# Refining a Three-Helix Minibinder Against an NTF2 Family Protein

The target is a nuclear transport factor 2 (NTF2) family protein from Litoribacter.

Target sequence: METINNTQQLNKALVEAFDEAFSRGDYKAIADLMAEDVEWKMVGEFHLKGKGEIQEMFKSMEGMGLPEIWPSTKVAEGDRIVAEGTMKALDREGKIFRAAYVDSYLINNGKIKVLTSYVTTLKDDINQNPG

Starting binder sequence: SSAYERAMEAARELIARLRELRRQALEGKDVEGRVDVGLLMRSFYLEALFDRLAREAAGSSGGKRRELREAKREIERARRRFMRALR

Computed backbone of the complex, before any changes:
Amino acid sequence: METINNTQQLNKALVEAFDEAFSRGDYKAIADLMAEDVEWKMVGEFHLKGKGEIQEMFKSMEGMGLPEIWPSTKVAEGDRIVAEGTMKALDREGKIFRAAYVDSYLINNGKIKVLTSYVTTLKDDINQNPG
Amino acid sequence: SSAYERAMEAARELIARLRELRRQALEGKDVEGRVDVGLLMRSFYLEALFDRLAREAAGSSGGKRRELREAKREIERARRRFMRALR
Repeated sequence: METINNTQQLNKALVEAFDEAFSRGDYKAIADLMAEDVEWKMVGEFHLKGKGEIQEMFKSMEGMGLPEIWPSTKVAEGDRIVAEGTMKALDREGKIFRAAYVDSYLINNGKIKVLTSYVTTLKDDINQNPG
Repeated sequence: SSAYERAMEAARELIARLRELRRQALEGKDVEGRVDVGLLMRSFYLEALFDRLAREAAGSSGGKRRELREAKREIERARRRFMRALR
């Protein structure tokens, strides 16, 4: 019972590290959190298989502005973490795009094995609070 | 159809969508509620896919490599032009 709680706490900490690395554009740190055979599914948009494909996508994102991320609720059960949050994405000209997300992580041996992302773009007042 | 043909069709659809969004923005329509972070992420995914396909085609016809590189550039251009039209 305590071992289950410790695993869930470690898995939540891994997701927090992923969010921090992503918000800083530290794509090498993100890759270090992933298994070699990781899969990243963005539902309705793409399915990347293997760390190499994900790293290639990160290269295409160079020059994009850094996202601001506001993680909120995380729910953990076993090796699965479901994380909710909101984000702002910036381009090089400073245009802000807002979204809400749900990311489902399957963790194996302390590495992200599967990440499934659901992203909904938010239409809101430009001057509204980020969260 | 082949993986190549499916990738080219996906690129054409993405480019058409970005061009339509740009046209609507230039017409003064509010497109911010229709800006899709997933669409933008897909554009980066396709650029990376075309880079990989072009590398894999290095020992074959130069026309295929040229077509793949041109498609990648057109994705980037369509995205850039759309983003500029937003403000």

Every structure here is computed, and every reported effect rests on how a structure prediction model rates the interface, not on a measurement.

## Helix 2 and the loop before it

The first variant applies L39Q + F44S to the starting design, which serves as the first running best. Both residues sit on the binder's helix 2. L39 has no steady contact with the target, while F44 packs against the target's M57, S60, M61 and M64, and its backbone hydrogen-bonds to S60. The variant strongly underperforms in silico, and the model no longer places the binder with confidence. Serine is small and polar, so it probably cannot fill the space a phenyl ring occupies among methionines. Neither mutation is kept.

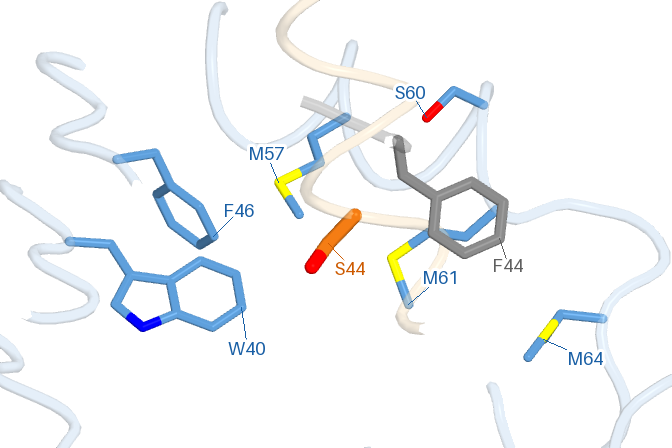
Binder mutation F44S, old side chain gray and new one orange, laid onto the earlier pose near the target's M57, S60, M61 and M64 in blue. Throughout, dashed lines are the polar contacts of just the one model drawn; the text goes by what most predictions agree on, which may be fewer bonds.

Next comes E32L + R42M. E32, in the loop before helix 2, has no steady target contact in this design, and R42 on helix 2 only brushes the target's E45. The pair is predicted to be very harmful: the docking becomes uncertain, and the running best stands. The old contacts are too slight to explain so large a drop, though both mutations remove a charge.

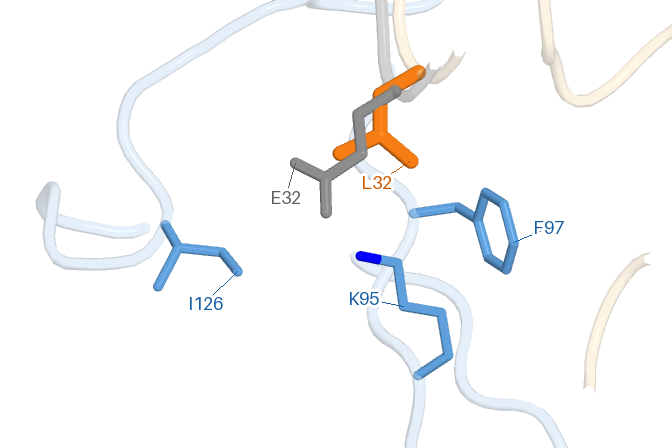
Binder mutation E32L laid onto the earlier pose, with the target's K95, F97 and I126.

The third variant, G38D + F44Y + A48K, stays on helix 2. G38 lies near the target's E45 with little contact, F44 holds its methionine pocket, and A48 packs on the target's E56 and M57. In silico this combination falls far short of the running best, again without a trustworthy pose, and is dropped. One plausible factor is charge: G38D puts an acid close to the acidic E45. The trio cannot show which mutation matters most.

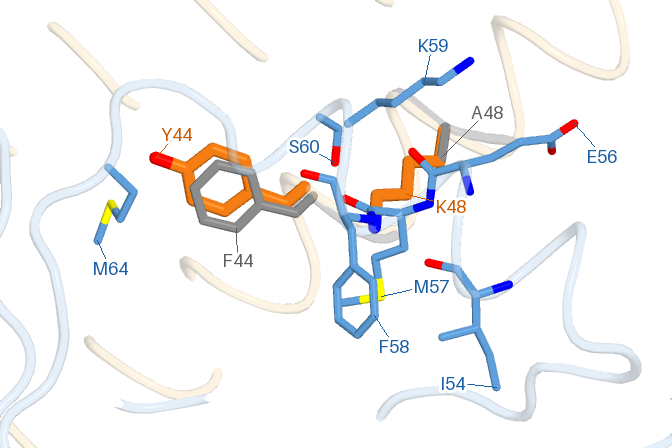
Binder mutations F44Y and A48K laid onto the earlier pose, with target residues including E56, M57, S60 and M64.

D36E + M41W follows. D36, in the loop, hydrogen-bonds to the target's T121 but sits near the like-charged E45. M41, on helix 2, packs on the target's W40, M42, F46, M57 and M61. This variant outperforms the running best and replaces it, carrying both mutations forward. W41 keeps all of M41's contacts and adds the target's F22, whereas E36 only grazes T121 and F44 loses its packing on M57. Tryptophan's broad aromatic surface likely suits this greasy pocket, although D36E may contribute too.

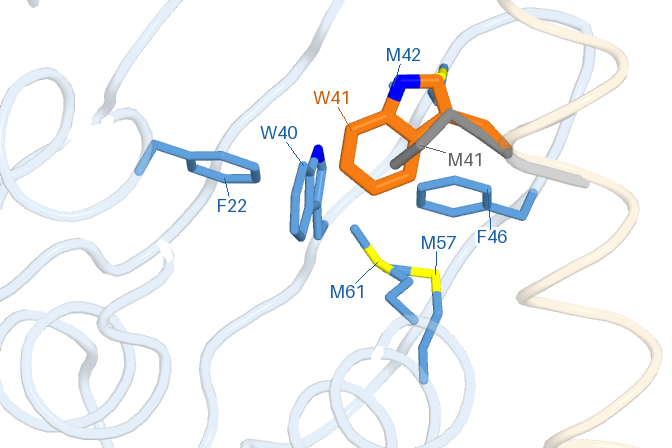
Binder mutation M41W beside the target's F22, W40, M42, F46, M57 and M61.

## Helix 3 and the edge strands

R55N + L86Q touches two helices. R55, on helix 2, forms a salt bridge with the target's E56; L86, on helix 3, packs on the target's K95 and F97. The result is a steep predicted loss, with no dependable placement of the binder, so both residues revert. Asparagine carries no charge to pair with E56, and glutamine is a poorer match for F97; either change could contribute.

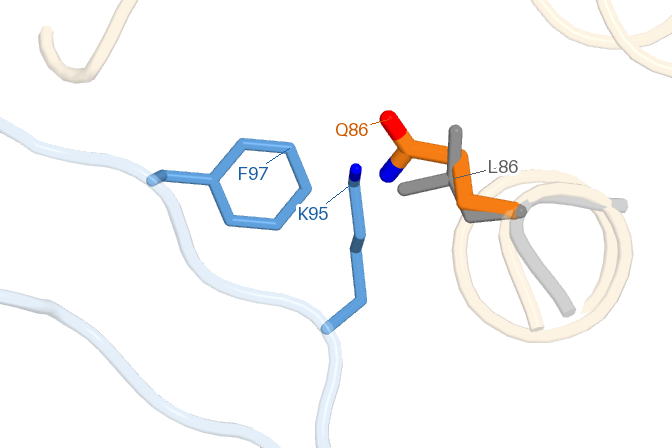
Binder mutation L86Q near the target's K95 and F97.

In E36S + F82L, the loop residue E36 lightly touches the target's T121, and F82 on helix 3 packs on the target's F97. The variant underperforms in silico, and the running best is unchanged. S36 still grazes T121, but L82 has no steady contact. Nearby, V35 loses its backbone hydrogen bond to T121 and V37 its packing on A99 and V119, while F44 and R52 gain minor contacts. The looser hold around T121 is a likely reason.

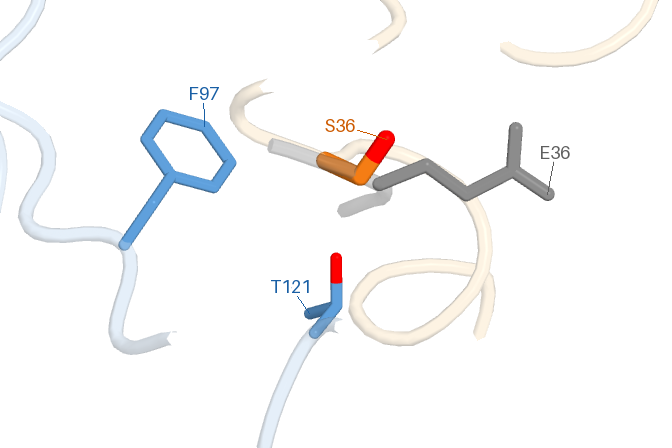
Binder mutation E36S near the target's F97 and T121.

E32L returns, now with V37I. In the current running best, E32 lightly touches the target's K95, I96 and F97. V37, on helix 2, packs on F97, A99 and V119, with a backbone hydrogen bond to T121. The pair is predicted to be harmful and is not adopted. L32 does pack on I96 and F97, and I37 keeps everything but F97; F44 even regains M57. More greasy contact evidently does not settle the matter; losing an acid near the basic K95 may count against the variant.

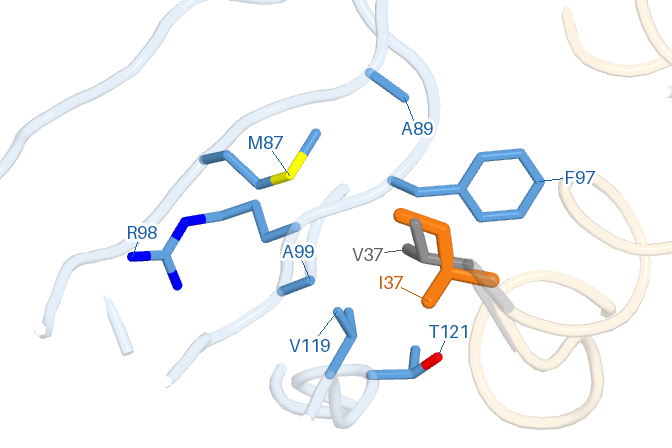
Binder mutation V37I among target residues including F97, A99, V119 and T121.

## The aromatic and charged faces of helix 2

W41L + F44T + R87H changes two helix 2 aromatics and a loop arginine. W41 packs on the target's F22, W40, M42, F46, M57 and M61; F44 packs on S60, M61 and M64 and keeps its backbone hydrogen bond to S60; R87 forms a salt bridge with E93. This variant underperforms by a wide margin, its pose unreliable, and nothing is carried over. Losing two aromatic rings from a greasy pocket is a reasonable suspect, but R87H is not ruled out.

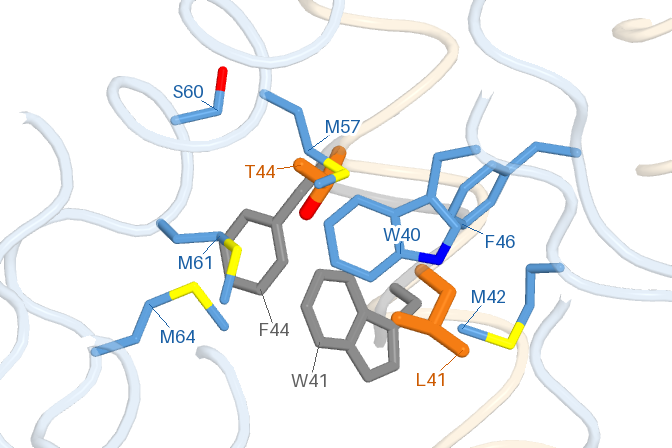
Binder mutations W41L and F44T near target residues including M42, F46, M57, M61 and M64.

L40F + Y45F + R52D also lies on helix 2. L40 packs on the target's F97, Y45 on F46 and L48, and R52 on E53, with salt bridges to E53 and E56. The model predicts severe harm and finds no pose it can stand behind, so the running best remains. R52D probably weighs heavily, since it sets an acid against two acids, yet the other two mutations go untested on their own.

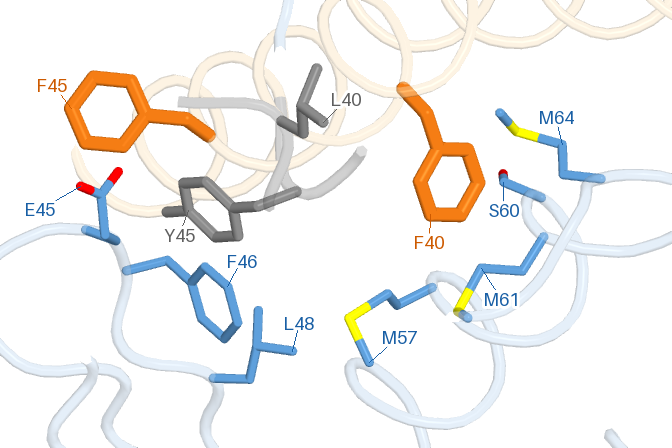
Binder mutations Y45F and L40F near target residues including F46, L48, M57 and M64.

A third test of E32L pairs it with E47S. E32 still lightly touches the target's K95, I96 and F97, and E47, on helix 2, lightly touches S60. The variant underperforms in silico, and both glutamates stay. L32 packs on F97, and S47 touches S60 as faintly as before. Elsewhere, V35 loses its backbone hydrogen bond to T121 and R87 its salt bridge with E93, while V37 and R52 gain some packing. Those lost polar links may outweigh the added packing.

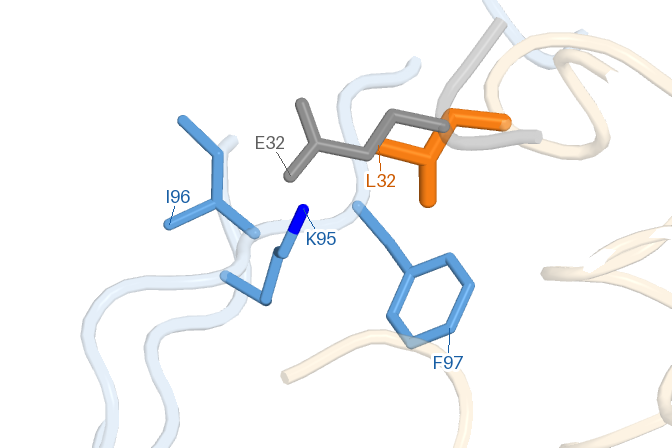
Binder mutation E32L near the target's K95, I96 and F97.

Y45A + R52V revisits two positions. Y45 packs on the target's F46 and L48; R52 pairs with E53 and E56. Together the mutations are predicted to be very harmful, the pose is lost, and neither is retained. Valine cannot form R52's salt bridges, and alanine offers little surface in place of a ring, so both losses are plausible contributors.

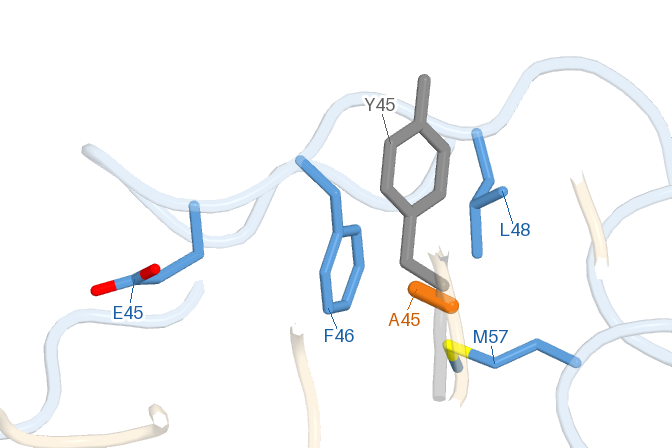
Binder mutation Y45A laid onto the earlier pose, with the target's E45, F46, L48 and M57.

## Where helices 2 and 3 meet the target

E36Q + M83F pairs the loop with helix 3. E36 lightly touches the target's T121, and M83 packs on D91 and F97. In silico the variant fares far worse than the running best, with no settled pose, and is set aside. Phenylalanine's rigid ring may fit poorly where flexible methionine sat, but the loss of E36's charge is an equally open explanation.

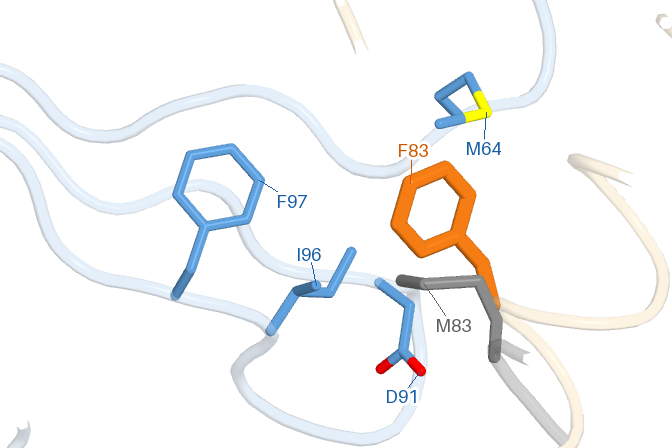
Binder mutation M83F near the target's M64, D91, I96 and F97.

L40Y + W41F + M83I reworks the same area. L40 packs on the target's F97, W41 on F22, W40, M42, F46, M57 and M61, and M83 on D91 and F97. The trio outperforms the running best and takes its place, with all three mutations kept. Y40 now packs on P67, A89, I96 and F97, and its side chain hydrogen-bonds to the backbone of G65. F41 gives up F22, W40 and F46 but gains P67 and M87; I83 packs on M64, D91 and I96. Tyrosine's mix of ring and hydroxyl is a likely asset, though the credit cannot be divided.

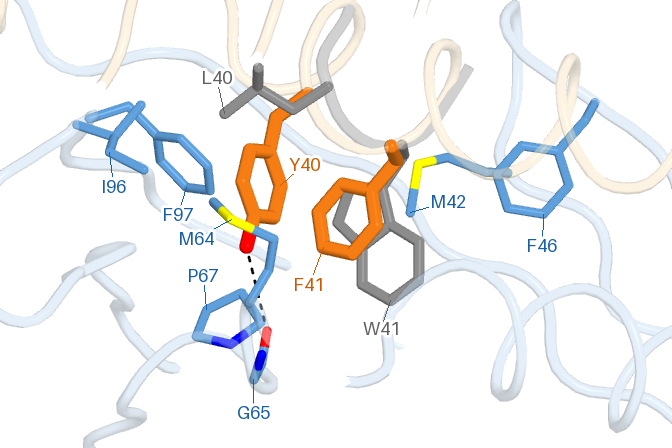
Binder mutations W41F and L40Y near target residues including M42, M64, G65, P67 and F97.

E32I + R52I removes two charges. E32 now packs on the target's K95, F97 and R98, and R52 keeps its salt bridges with E53 and E56. The change is predicted to be severely harmful, leaving no believable pose, and the charged pair stays. Isoleucine cannot answer the basic residues near position 32 or the acidic ones near position 52, which probably explains at least part of the loss.

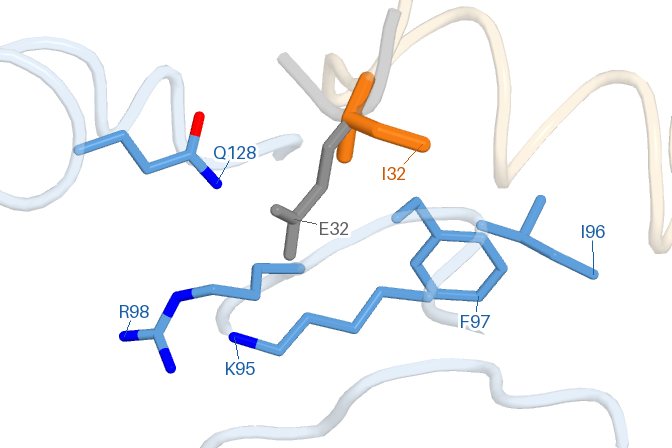
Binder mutation E32I laid onto the earlier pose, with target residues including K95, F97 and R98.

F44V + R79V comes next. F44 once more packs on the target's M57, S60, M61 and M64, with its backbone hydrogen bond to S60, while R79 on helix 3 only skims M64. The variant strongly underperforms, its placement uncertain, and the running best holds. Valine is greasy but smaller than phenylalanine and has no ring, so it may underfill the pocket; R79V's share is unknown.

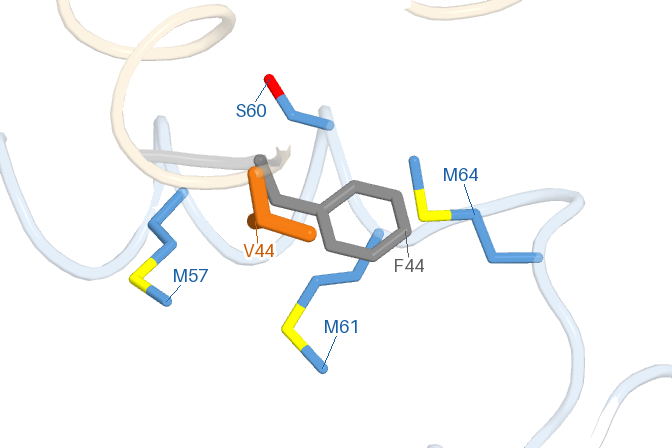
Binder mutation F44V near the target's M57, S60, M61 and M64.

## The center of helix 2 and its neighbors

L39G + F41W alters adjacent helix 2 residues. L39 has no steady target contact; F41 packs on the target's M42, M57, M61, P67 and M87. This variant outperforms the running best, and both mutations move forward. W41 regains F22 and adds F97 while keeping M42, M57 and M61. G39 merely brushes E45. E32 gains a salt bridge with R98 and E36 a hydrogen bond to T121, though R42 loses its salt bridge with E45. Tryptophan's larger aromatic surface is a plausible reason, with L39G's role unresolved.

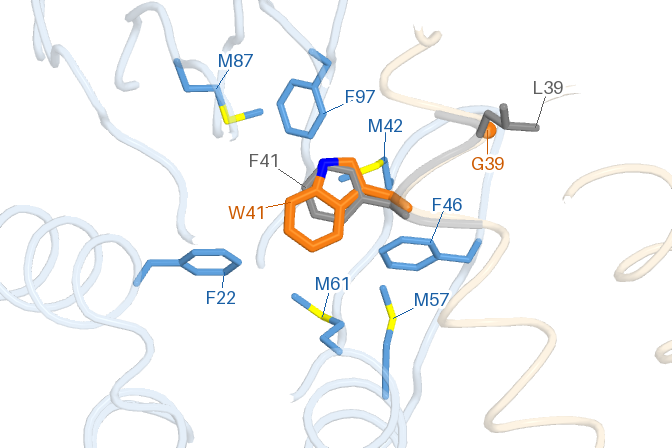
Binder mutations F41W and L39G near target residues including F22, M42, M57, M61 and F97.

G28Y + I83M places a tyrosine on helix 1, where G28 has no steady contact, and restores methionine at position 83, where I83 packs on the target's M64. The pair is predicted to be harmless: it roughly matches the running best, which is retained. Y28 only skims K123, and M83 still packs on M64. V35 gains a backbone-to-backbone hydrogen bond with I96. Isoleucine and methionine are both greasy and similar in bulk, consistent with so little change.

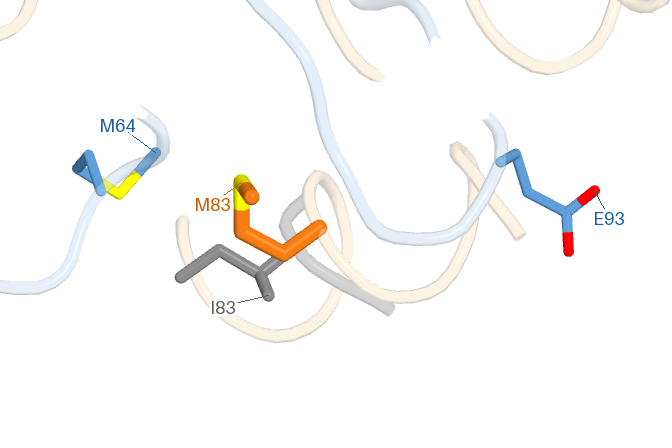
Binder mutation I83M near the target's M64 and E93.

E32P + Y40L + I83M acts on three contact positions. E32 forms salt bridges with the target's K88, K95 and R98, despite lying near the acidic D124. Y40 packs on M64, I96 and F97, and I83 on M64. The variant strongly underperforms in silico, so all three original residues remain. The binder shifts on the target: P32 and M83 have no steady contact, L40 keeps only F97, F44 loses its backbone hydrogen bond to S60, and R52 its salt bridge with E53. Loss of E32's charge is a likely contributor, perhaps alongside the loss of Y40's ring.

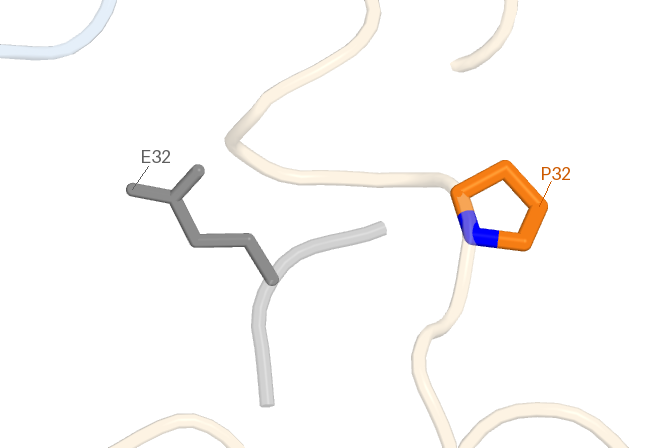
Binder mutation E32P, with the old binder laid onto the new pose and no target residue close enough to be drawn.

The overall best is therefore the variant that introduced L39G + F41W. Relative to the start it carries D36E, L39G, L40Y, M41W and M83I, and it is predicted to be far better.

Final binder sequence: SSAYERAMEAARELIARLRELRRQALEGKDVEGRVEVGGYWRSFYLEALFDRLAREAAGSSGGKRRELREAKREIERARRRFIRALR

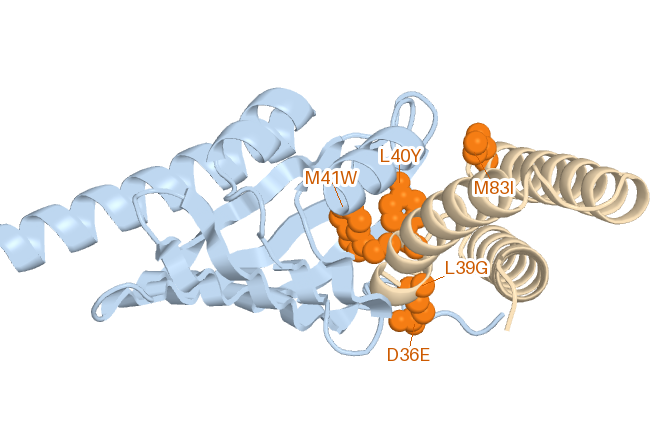
The whole final complex, target pale blue and binder pale orange, with the side chains that differ from the start as orange spheres.

## What this target wants from a binder

The predictions favor a greasy, aromatic center on helix 2. Position 44 favors phenylalanine for the target's M57, M61 and M64: serine, threonine, valine and even tyrosine all appear in strongly underperforming variants, though always in company. Position 41 favors a large aromatic, with tryptophan reaching F22. Tyrosine looks promising at position 40, beside I96 and F97. Position 83 seems to accept isoleucine or methionine, while phenylalanine there remains doubtful.

Around that center, charge should complement the target. An acid at position 32 suits K88, K95 and R98; leucine, isoleucine and proline all accompany losses. Arginine at position 52 suits E53 and E56, and every replacement tried coincides with a steep drop. Arginines at 55 and 87 plausibly play similar roles opposite E56 and E93. Glutamate at position 36 can reach T121 and K123, and its serine and glutamine variants both fare worse.

The predictions advise against shrinking the central aromatics, placing acids near E45, E53 or E56, and trading charged rim residues for greasy ones. Because the mutations always came in groups, these remain preferences to test one at a time, not settled rules.